Target, a MEDS domain-containing protein from Bacillales: MNTTLQQSIERKRDLHILYSYKEIEDYIQTVATFIEDGIYAGEYTILIDNERIQLLVQHELRKRFSDEDMNYLHYINNFHFYYSTGSYHPATIEEYLLATLTPYVDQQLQFRLWAHVEWATIEGPLHVIRDVELSADKTVSKLSFPLICAYNEDRMPDHLKKLLVETHPFLLVNDELVLSELYEKNHTKM

Starting minibinder, 63 residues: RRPLTPEELYDKRWDELRDDFFRRINDLYRGDFDDEGKEEFHRIFTRFMRDLSELRRAFLAAQ

Predicted starting complex, target first:
């Protein structure tokens, strides 16, 4: 049984979701809808994305939302977030994430997170990607918020695809949330 | 051959800068990531972010 993304968020907040996209237009509509649904629900959206996407998303949303509504959107540049230390060290990325989320948690604000992950080569830092996604999965479970990790399908060779499906309990497919069976198989421990 | 719109120029240049950045980072990760490699990464990253900022500024000025 499949449910829409917004329906899933309304029912269960600790959702760590893999989104793989092909077309930029589909991507913009999907992230814009995620932010829109957040605005209507009184939830902040933290958008970790590149500057080009941010401009396109702002253009799309400002057709319908006031400057006051747009205060629910907090933009962070994804290249700065993931690469600024030069080390790709999972602990450093985790520290930035927690520092970013702390004001929301301390003020008991509702929030959701969209992270567009644009790594250098998929061949190089697989252990870094795995460790970052495992750390994010733990953080989502601990703090109970929706997180979408977005990857470009054209940059997802089979071994990266397998790694991502193994580290995310949910996949976003055509605006529907589906369980990742490889995550269940690897994380079903009592 | 019509001139590219400001949006088309922005998209084209953005893709070129991104692909150049990833290519240069891939070359670094093929070797040992020592102190010299970290310094080279910072030079590549700083240039990439500066070039993106200049591109964004040029695009907004053309609006």
């Amino acid at each position: 049984m499949n449910t829409t993304l917004q329906q899933s968020i309304e029912r269960k907040r600790d959702l760590h979701i893999l989104y793989s996209y092909k077309e930029i237009e589909d991507y913009i509509q999907t992230v814009a809808t995620f932010i829109e649904d957040g605005i209507y629900a009184g939830e902040y959206t933290i958008l970790i994305d590149n500057e080009r996407i941010q401009l396109l998303v702002q253009h799309e949303l400002r057709k319908r939302f006031s400057d006051e509504d747009m205060n629910y959107l907090h933009y962070i540049n994804n290249f700065h977030f993931y690469y600024s230390t030069g080390s790709y060290h999972p602990a450093t990325i985790e520290e930035y994430l927690l520092a970013t989320l702390t004001p929301y948690v301390d003020q008991q604000l509702q929030f959701r997170l969209w992270a567009h992950v644009e790594w250098a080569t998929i061949e190089g830092p697989l252990h870094v990607i795995r460790d970052v996604e495992l750390s994010a999965d733990k953080t989502v479970s601990k703090l109970s918020f929706p997180l979408i990790c977005a990857y470009n399908e054209d940059r997802m060779p089979d071994h990266l695809k397998k790694l991502l499906v193994e580290t995310h309990p949910f996949l976003l497919v055509n605006d529907e949330l589906v369980l990742s069976e490889l995550y269940e198989k690897n994380h079903t421990k009592m | 051959r019509r001139p590219l719109t400001p949006e088309e120029l922005y998209d084209k240049r953005w893709d070129e800068l991104r692909d150049d950045f990833f290519r240069r980072i891939n070359d670094l990760y093929r070797g040992d990531f020592d102190d010299e490699g970290k310094e080279e990464f910072h030079r590549i990253f700083t240039r990439f972010m500066r070039d993106l900022s200049e591109l964004r500024r040029a695009f907004l000025a053309a609006q």

The binder's two helices lay across a site formed by the target's helical residues Glu51, Arg52, Leu55, Phe79, His80 and Tyr83, together with loops carrying Gly86 to Tyr88, Glu118 to Glu123, and Arg155. All structures were predicted, and every statement about binding was inferred from them without measurement.

## Design 1: N26D+R56K

Binder Asn26, in the first helix, touched target Thr121, while Arg56, in the second, met target Leu55 and formed a salt bridge with Glu51. Together the swaps were expected to enhance affinity, and both were kept. Lys56 preserved the bridge, and Asp26 and binder Arg30 now contacted target Glu123. Near target Arg155, binder Asp19 lost a salt bridge, but Arg18 escaped a like-charge encounter. That relief may have helped, though neither swap could be credited alone.

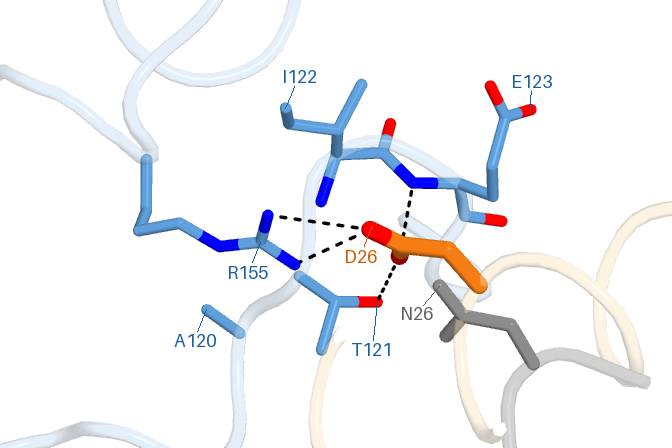
N26D near target Thr121 and Glu123, with the old side chain gray, the new one orange and target residues blue. Dashes in these pictures mark polar contacts in a single prediction; only those that persist from model to model count as bonds in the text.

## Design 2: R30N+M49L

Binder Arg30 paired with target Glu123, and Met49, in the second helix, rested against target Phe79 and His80. Compared with design 1, the best design so far, the pair was expected to reduce affinity sharply. Asn30 made no lasting contact, and Leu49 only grazed the two rings. The lost charge pair, leucine's shorter reach or both could have been responsible.

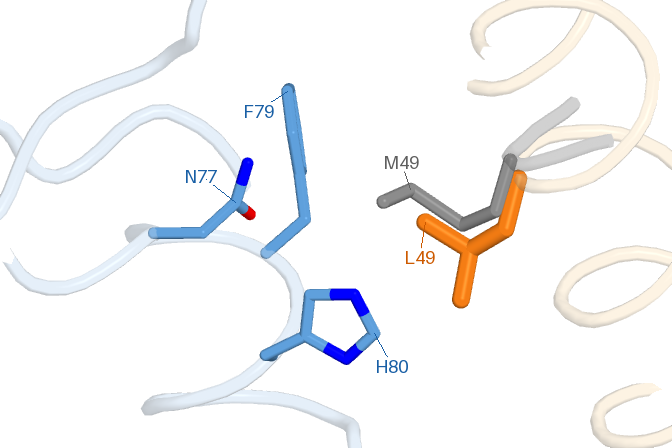
M49L beside target Asn77, Phe79 and His80.

## Design 3: Y10N

Tyr10, early in the binder's first helix, lay against target Arg52 and Leu55. A large drop in affinity was expected from this swap. Asn10 scarcely reached Arg52, and binder Phe59 also lost target Leu55. A small amide probably could not cover the leucine and the arginine's stem as the ring had.

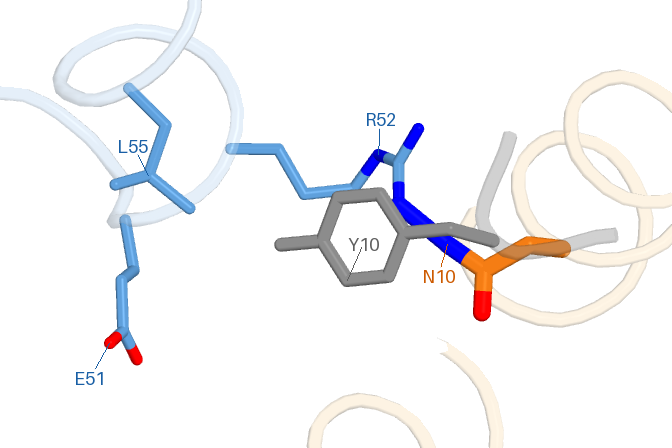
Y10N near target Glu51, Arg52 and Leu55.

## Design 4: S53E

Ser53, in the binder's second helix, had no consistent partner on the target. Affinity was expected to stay about the same, and the swap was not kept. Glu53 sat near the like charge of target Glu51, apparently at little cost, perhaps because its flexible side chain could turn toward water.

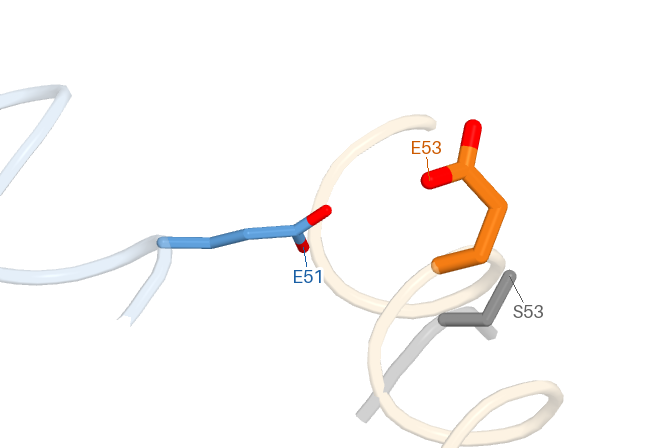
S53E near target Glu51.

## Design 5: F41Y

Phe41, in the binder's second helix, leaned on target Tyr83. The added hydroxyl was expected to make little difference to affinity, so phenylalanine stayed. Tyr41 retained that contact, reached target Gly86 and hydrogen-bonded to the Tyr83 backbone. The new bond may only have repaid the cost of taking the hydroxyl out of water.

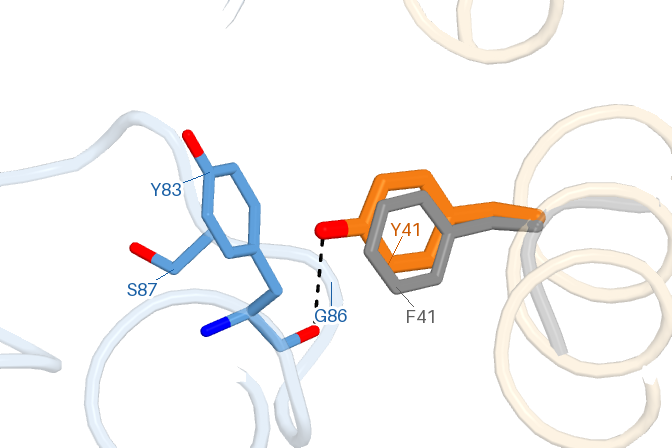
F41Y by target Tyr83, Gly86 and Ser87, with the old binder laid onto the new pose.

## Design 6: I25T

Ile25, in the binder's first helix, did not regularly touch the target. The swap was expected to reduce affinity. Thr25 made no regular contact either, so direct contacts did not explain the loss. Isoleucine may have supported the binder's own core, a role less suited to a polar residue.

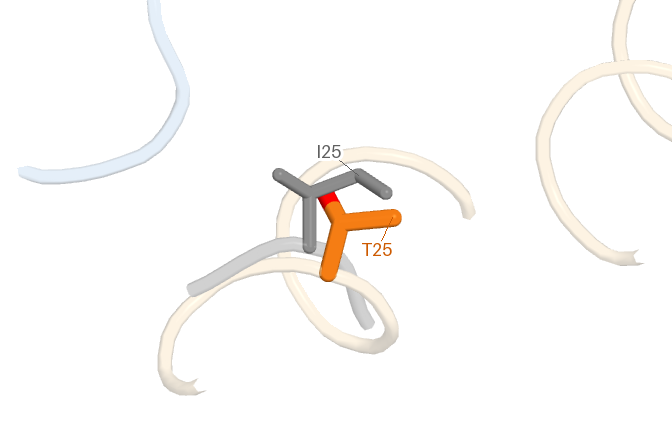
I25T, with the old binder laid onto the new pose and no target residue close enough to draw.

## Design 7: D26E+L52E

Binder Asp26 touched target Glu123, and Leu52, in the second helix, sat against target Phe79. Lower affinity was expected for the combination. Glu26 shifted to target Thr121, while Glu52 left Phe79, hydrogen-bonded to target Asn77 and pressed against Glu51. Trading a hydrophobic contact for a charge beside another acid seemed the likelier cause, although it was not isolated.

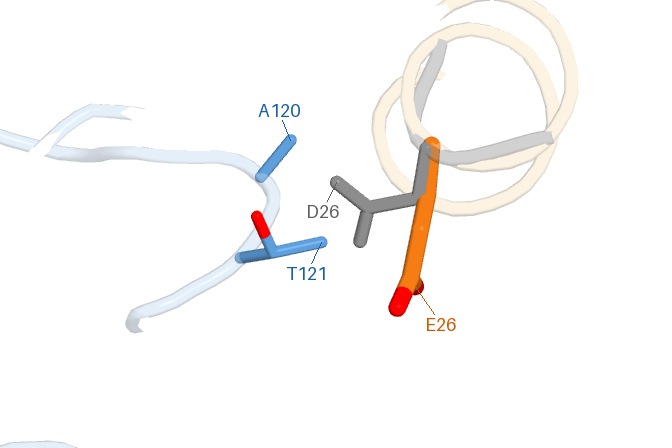
D26E near target Ala120 and Thr121, with the old binder laid onto the new pose.

## Design 8: M49N

Binder Met49 spanned target Phe79 and His80. Replacing it alone was expected to reduce affinity. Asn49 hydrogen-bonded to His80 but gave up the packing against both rings, suggesting that methionine's long, flexible, nonpolar chain was worth more here than a polar bond.

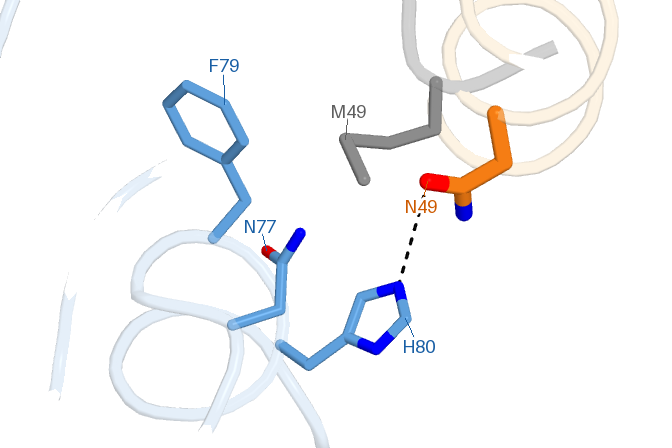
M49N beside target Asn77, Phe79 and His80.

## Design 9: D11S+F33H

Asp11, in the binder's first helix, formed a salt bridge with target Arg52, and Phe33, in the connecting loop, touched target Tyr88. The pair was expected to leave affinity essentially unchanged and was set aside. Ser11 just brushed Arg52, and His33 held no stable contact. Both original interactions therefore appeared dispensable, unless the swaps offset each other.

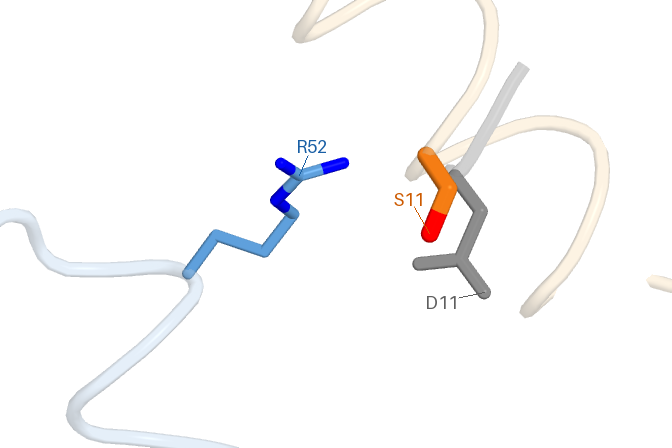
D11S beside target Arg52.

## Design 10: I25L+F48S

Binder Ile25 lacked a regular target partner, whereas Phe48, in the second helix, met target Phe79. This design was expected to reduce affinity greatly. Its position on the target could not be predicted reliably, so no new contacts could be assigned. Removing a ring from beside Phe79 was a plausible cause, but the swap at 25 may also have disturbed the binder's fold.

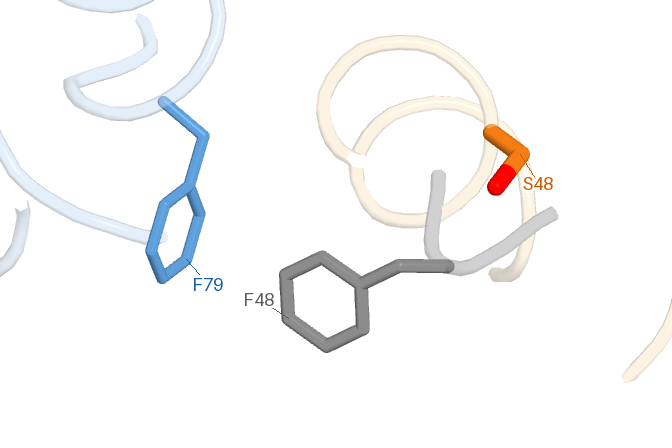
F48S near target Phe79, with the variant laid onto the earlier design's pose.

## Design 11: F45S

Phe45, in the binder's second helix, bridged target Phe79 and Tyr83. Its replacement was expected to reduce affinity steeply. Ser45 kept only a faint contact with Tyr83, probably leaving a gap between the target's rings that a large hydrophobic side chain had filled.

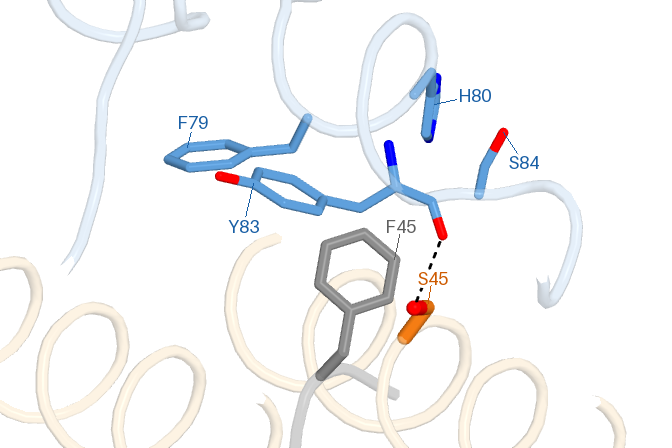
F45S among target Phe79, His80, Tyr83 and Ser84.

## Design 12: H42L+M49E

In the binder's second helix, His42 had no persistent target contact, and Met49 touched target Phe79 and His80. Much lower affinity was expected. Leu42 found no partner, while Glu49 lay against His80 and hydrogen-bonded to it but lost Phe79, as did binder Leu52. As in design 8, a polar bond seemed a poor substitute for methionine's packing, though H42L may have contributed.

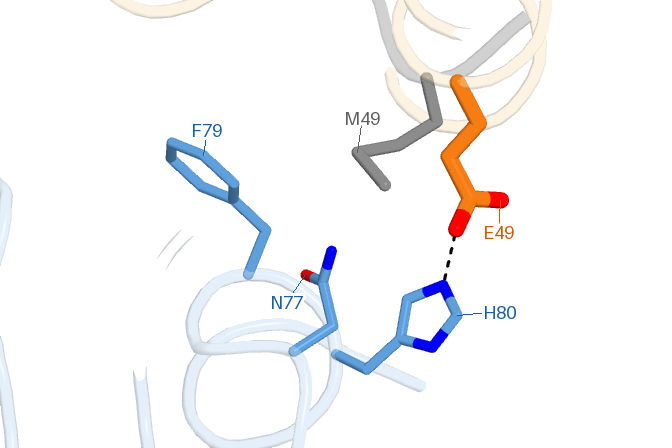
M49E beside target Asn77, Phe79 and His80.

## Design 13: F22L+F48W

Phe22, in the binder's first helix, contacted target Phe79, Glu118 and Arg155, and binder Phe48 also met Phe79. The two swaps were expected to reduce affinity substantially. Leu22 touched only target Thr121 and Arg155. Trp48 stayed on Phe79, but binder Leu52 lost it, and binder Tyr10 and Phe59 lost target Leu55. Shrinking one side chain while enlarging another may have spoiled the fit well beyond either position.

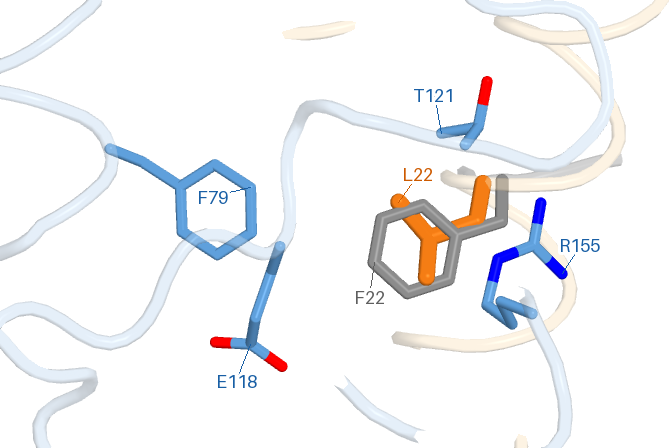
F22L among target Phe79, Glu118, Thr121 and Arg155.

## Design 14: D15E+D26E

In the binder's first helix, Asp15 paired with target Arg52, and Asp26 touched target Glu123. Lengthening both acids was expected to have little effect on affinity, and neither swap was kept. Glu15 maintained the salt bridge, while Glu26 skimmed target Ala120 and Glu123. This tolerance pointed further toward L52E as the problem in design 7.

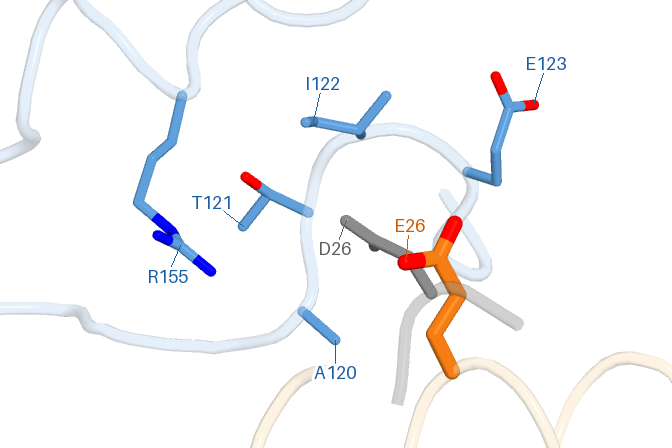
D26E near target Ala120, Thr121 and Glu123.

## Design 15: W14F

Trp14, in the binder's first helix, nestled against target Asn50, Arg52 and Phe79. The smaller ring was expected to enhance affinity, making this the best design so far. Phe14 retained all three partners. Binder Arg18, Asp26 and Phe45 gained contacts with target Phe79, Thr121 and His80, respectively, although Arg30 no longer pressed against target Glu123. Less bulk may have let the neighboring side chains settle closer.

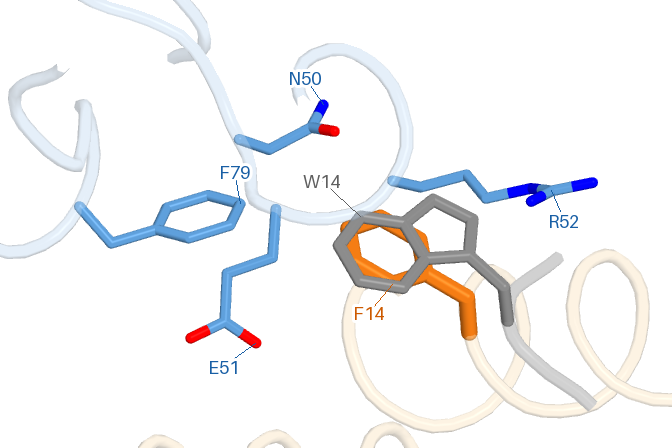
W14F among target Asn50, Glu51, Arg52 and Phe79.

## Design 16: E7T

Glu7, near the start of the binder's first helix, made no sustained target contact. Relative to design 15, no real change in affinity was expected, and glutamate was retained. Thr7 also stayed clear of the target, consistent with a position outside the interface.

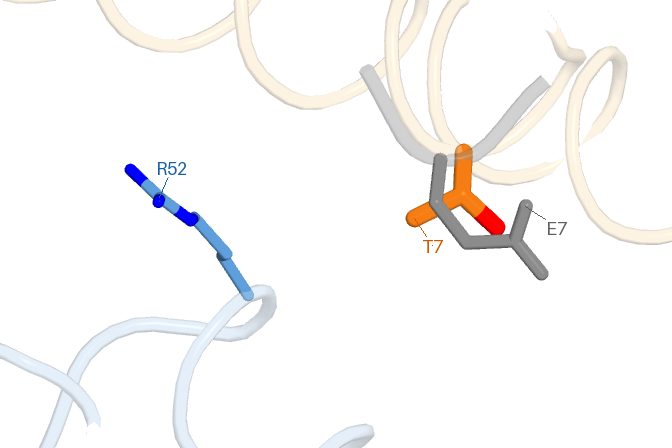
E7T, with target Arg52 nearby.

## Design 17: M49H+K56H

In the binder's second helix, Met49 now rested on target His80, and Lys56 on target Leu55. Two histidines here were expected to reduce affinity markedly. His56 contacted target Glu51 and Leu55, but His49 lost its hold on the target. The result matched the earlier losses on replacing Met49, although a mostly neutral histidine may also have suited Glu51 less well than lysine.

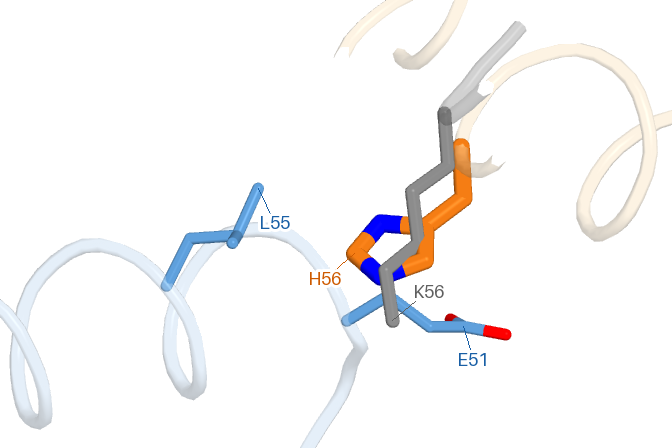
K56H beside target Glu51 and Leu55.

## Design 18: D11A+R57D

Binder Asp11 formed a salt bridge with target Arg52, while Arg57, late in the second helix, had no regular target partner. The combination was expected to enhance affinity, and both swaps were carried forward. Ala11 sat against Arg52 without the bridge, and Asp57 remained free of the target. The contacts offered no clear explanation. Alanine's preference for helices or the altered surface charge at 57 might have helped.

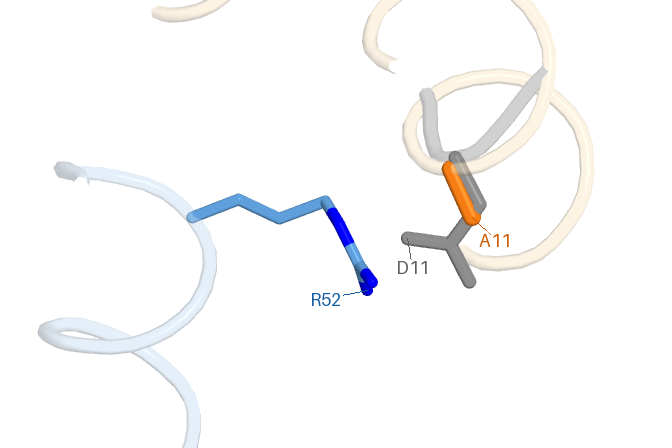
D11A beside target Arg52.

## The final design

Design 18 was the best overall, carrying D11A+W14F+N26D+R56K+R57D. Its interface was predicted with confidence, and it was expected to enhance affinity greatly over the starting binder.

Final sequence: RRPLTPEELYAKRFDELRDDFFRRIDDLYRGDFDDEGKEEFHRIFTRFMRDLSELKDAFLAAQ

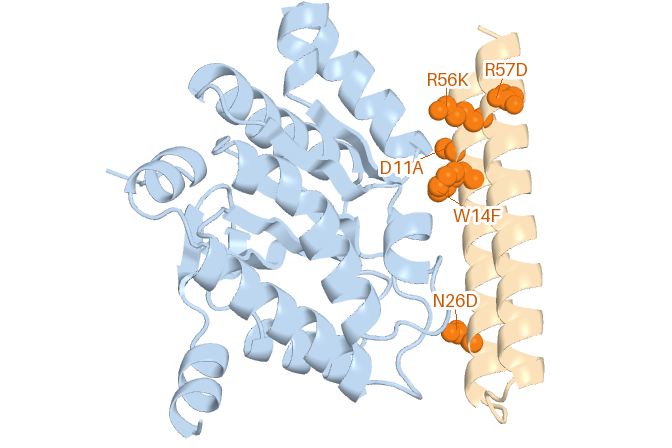
The final complex, with the target pale blue, the binder pale orange and side chains differing from the start as orange spheres.

## What the target favored

The predictions favored a hydrophobic binder face around target Phe79, Tyr83 and His80. Binder Phe45 and Met49 had the most direct support, with Phe22, Phe48 and Leu52 implicated only through paired swaps. Position 49 appeared to need a long, flexible, nonpolar side chain, since every design lacking methionine there fared worse. Toward target Arg52 and Leu55, the preferred binder residues were tyrosine at 10 and phenylalanine rather than tryptophan at 14. Ile25 was worth preserving despite lying outside the interface.

Charges at the rim were less decisive. The favored set included binder Asp15 near target Arg52, Asp26 near Thr121, Arg30 near Glu123 and Lys56 near Glu51, while position 11 needed no acid. Binder positions 7, 41 and 53 tolerated the swaps tried. Above all, the predictions argued against putting small or polar residues in place of the main hydrophobic contacts, even where a new hydrogen bond formed.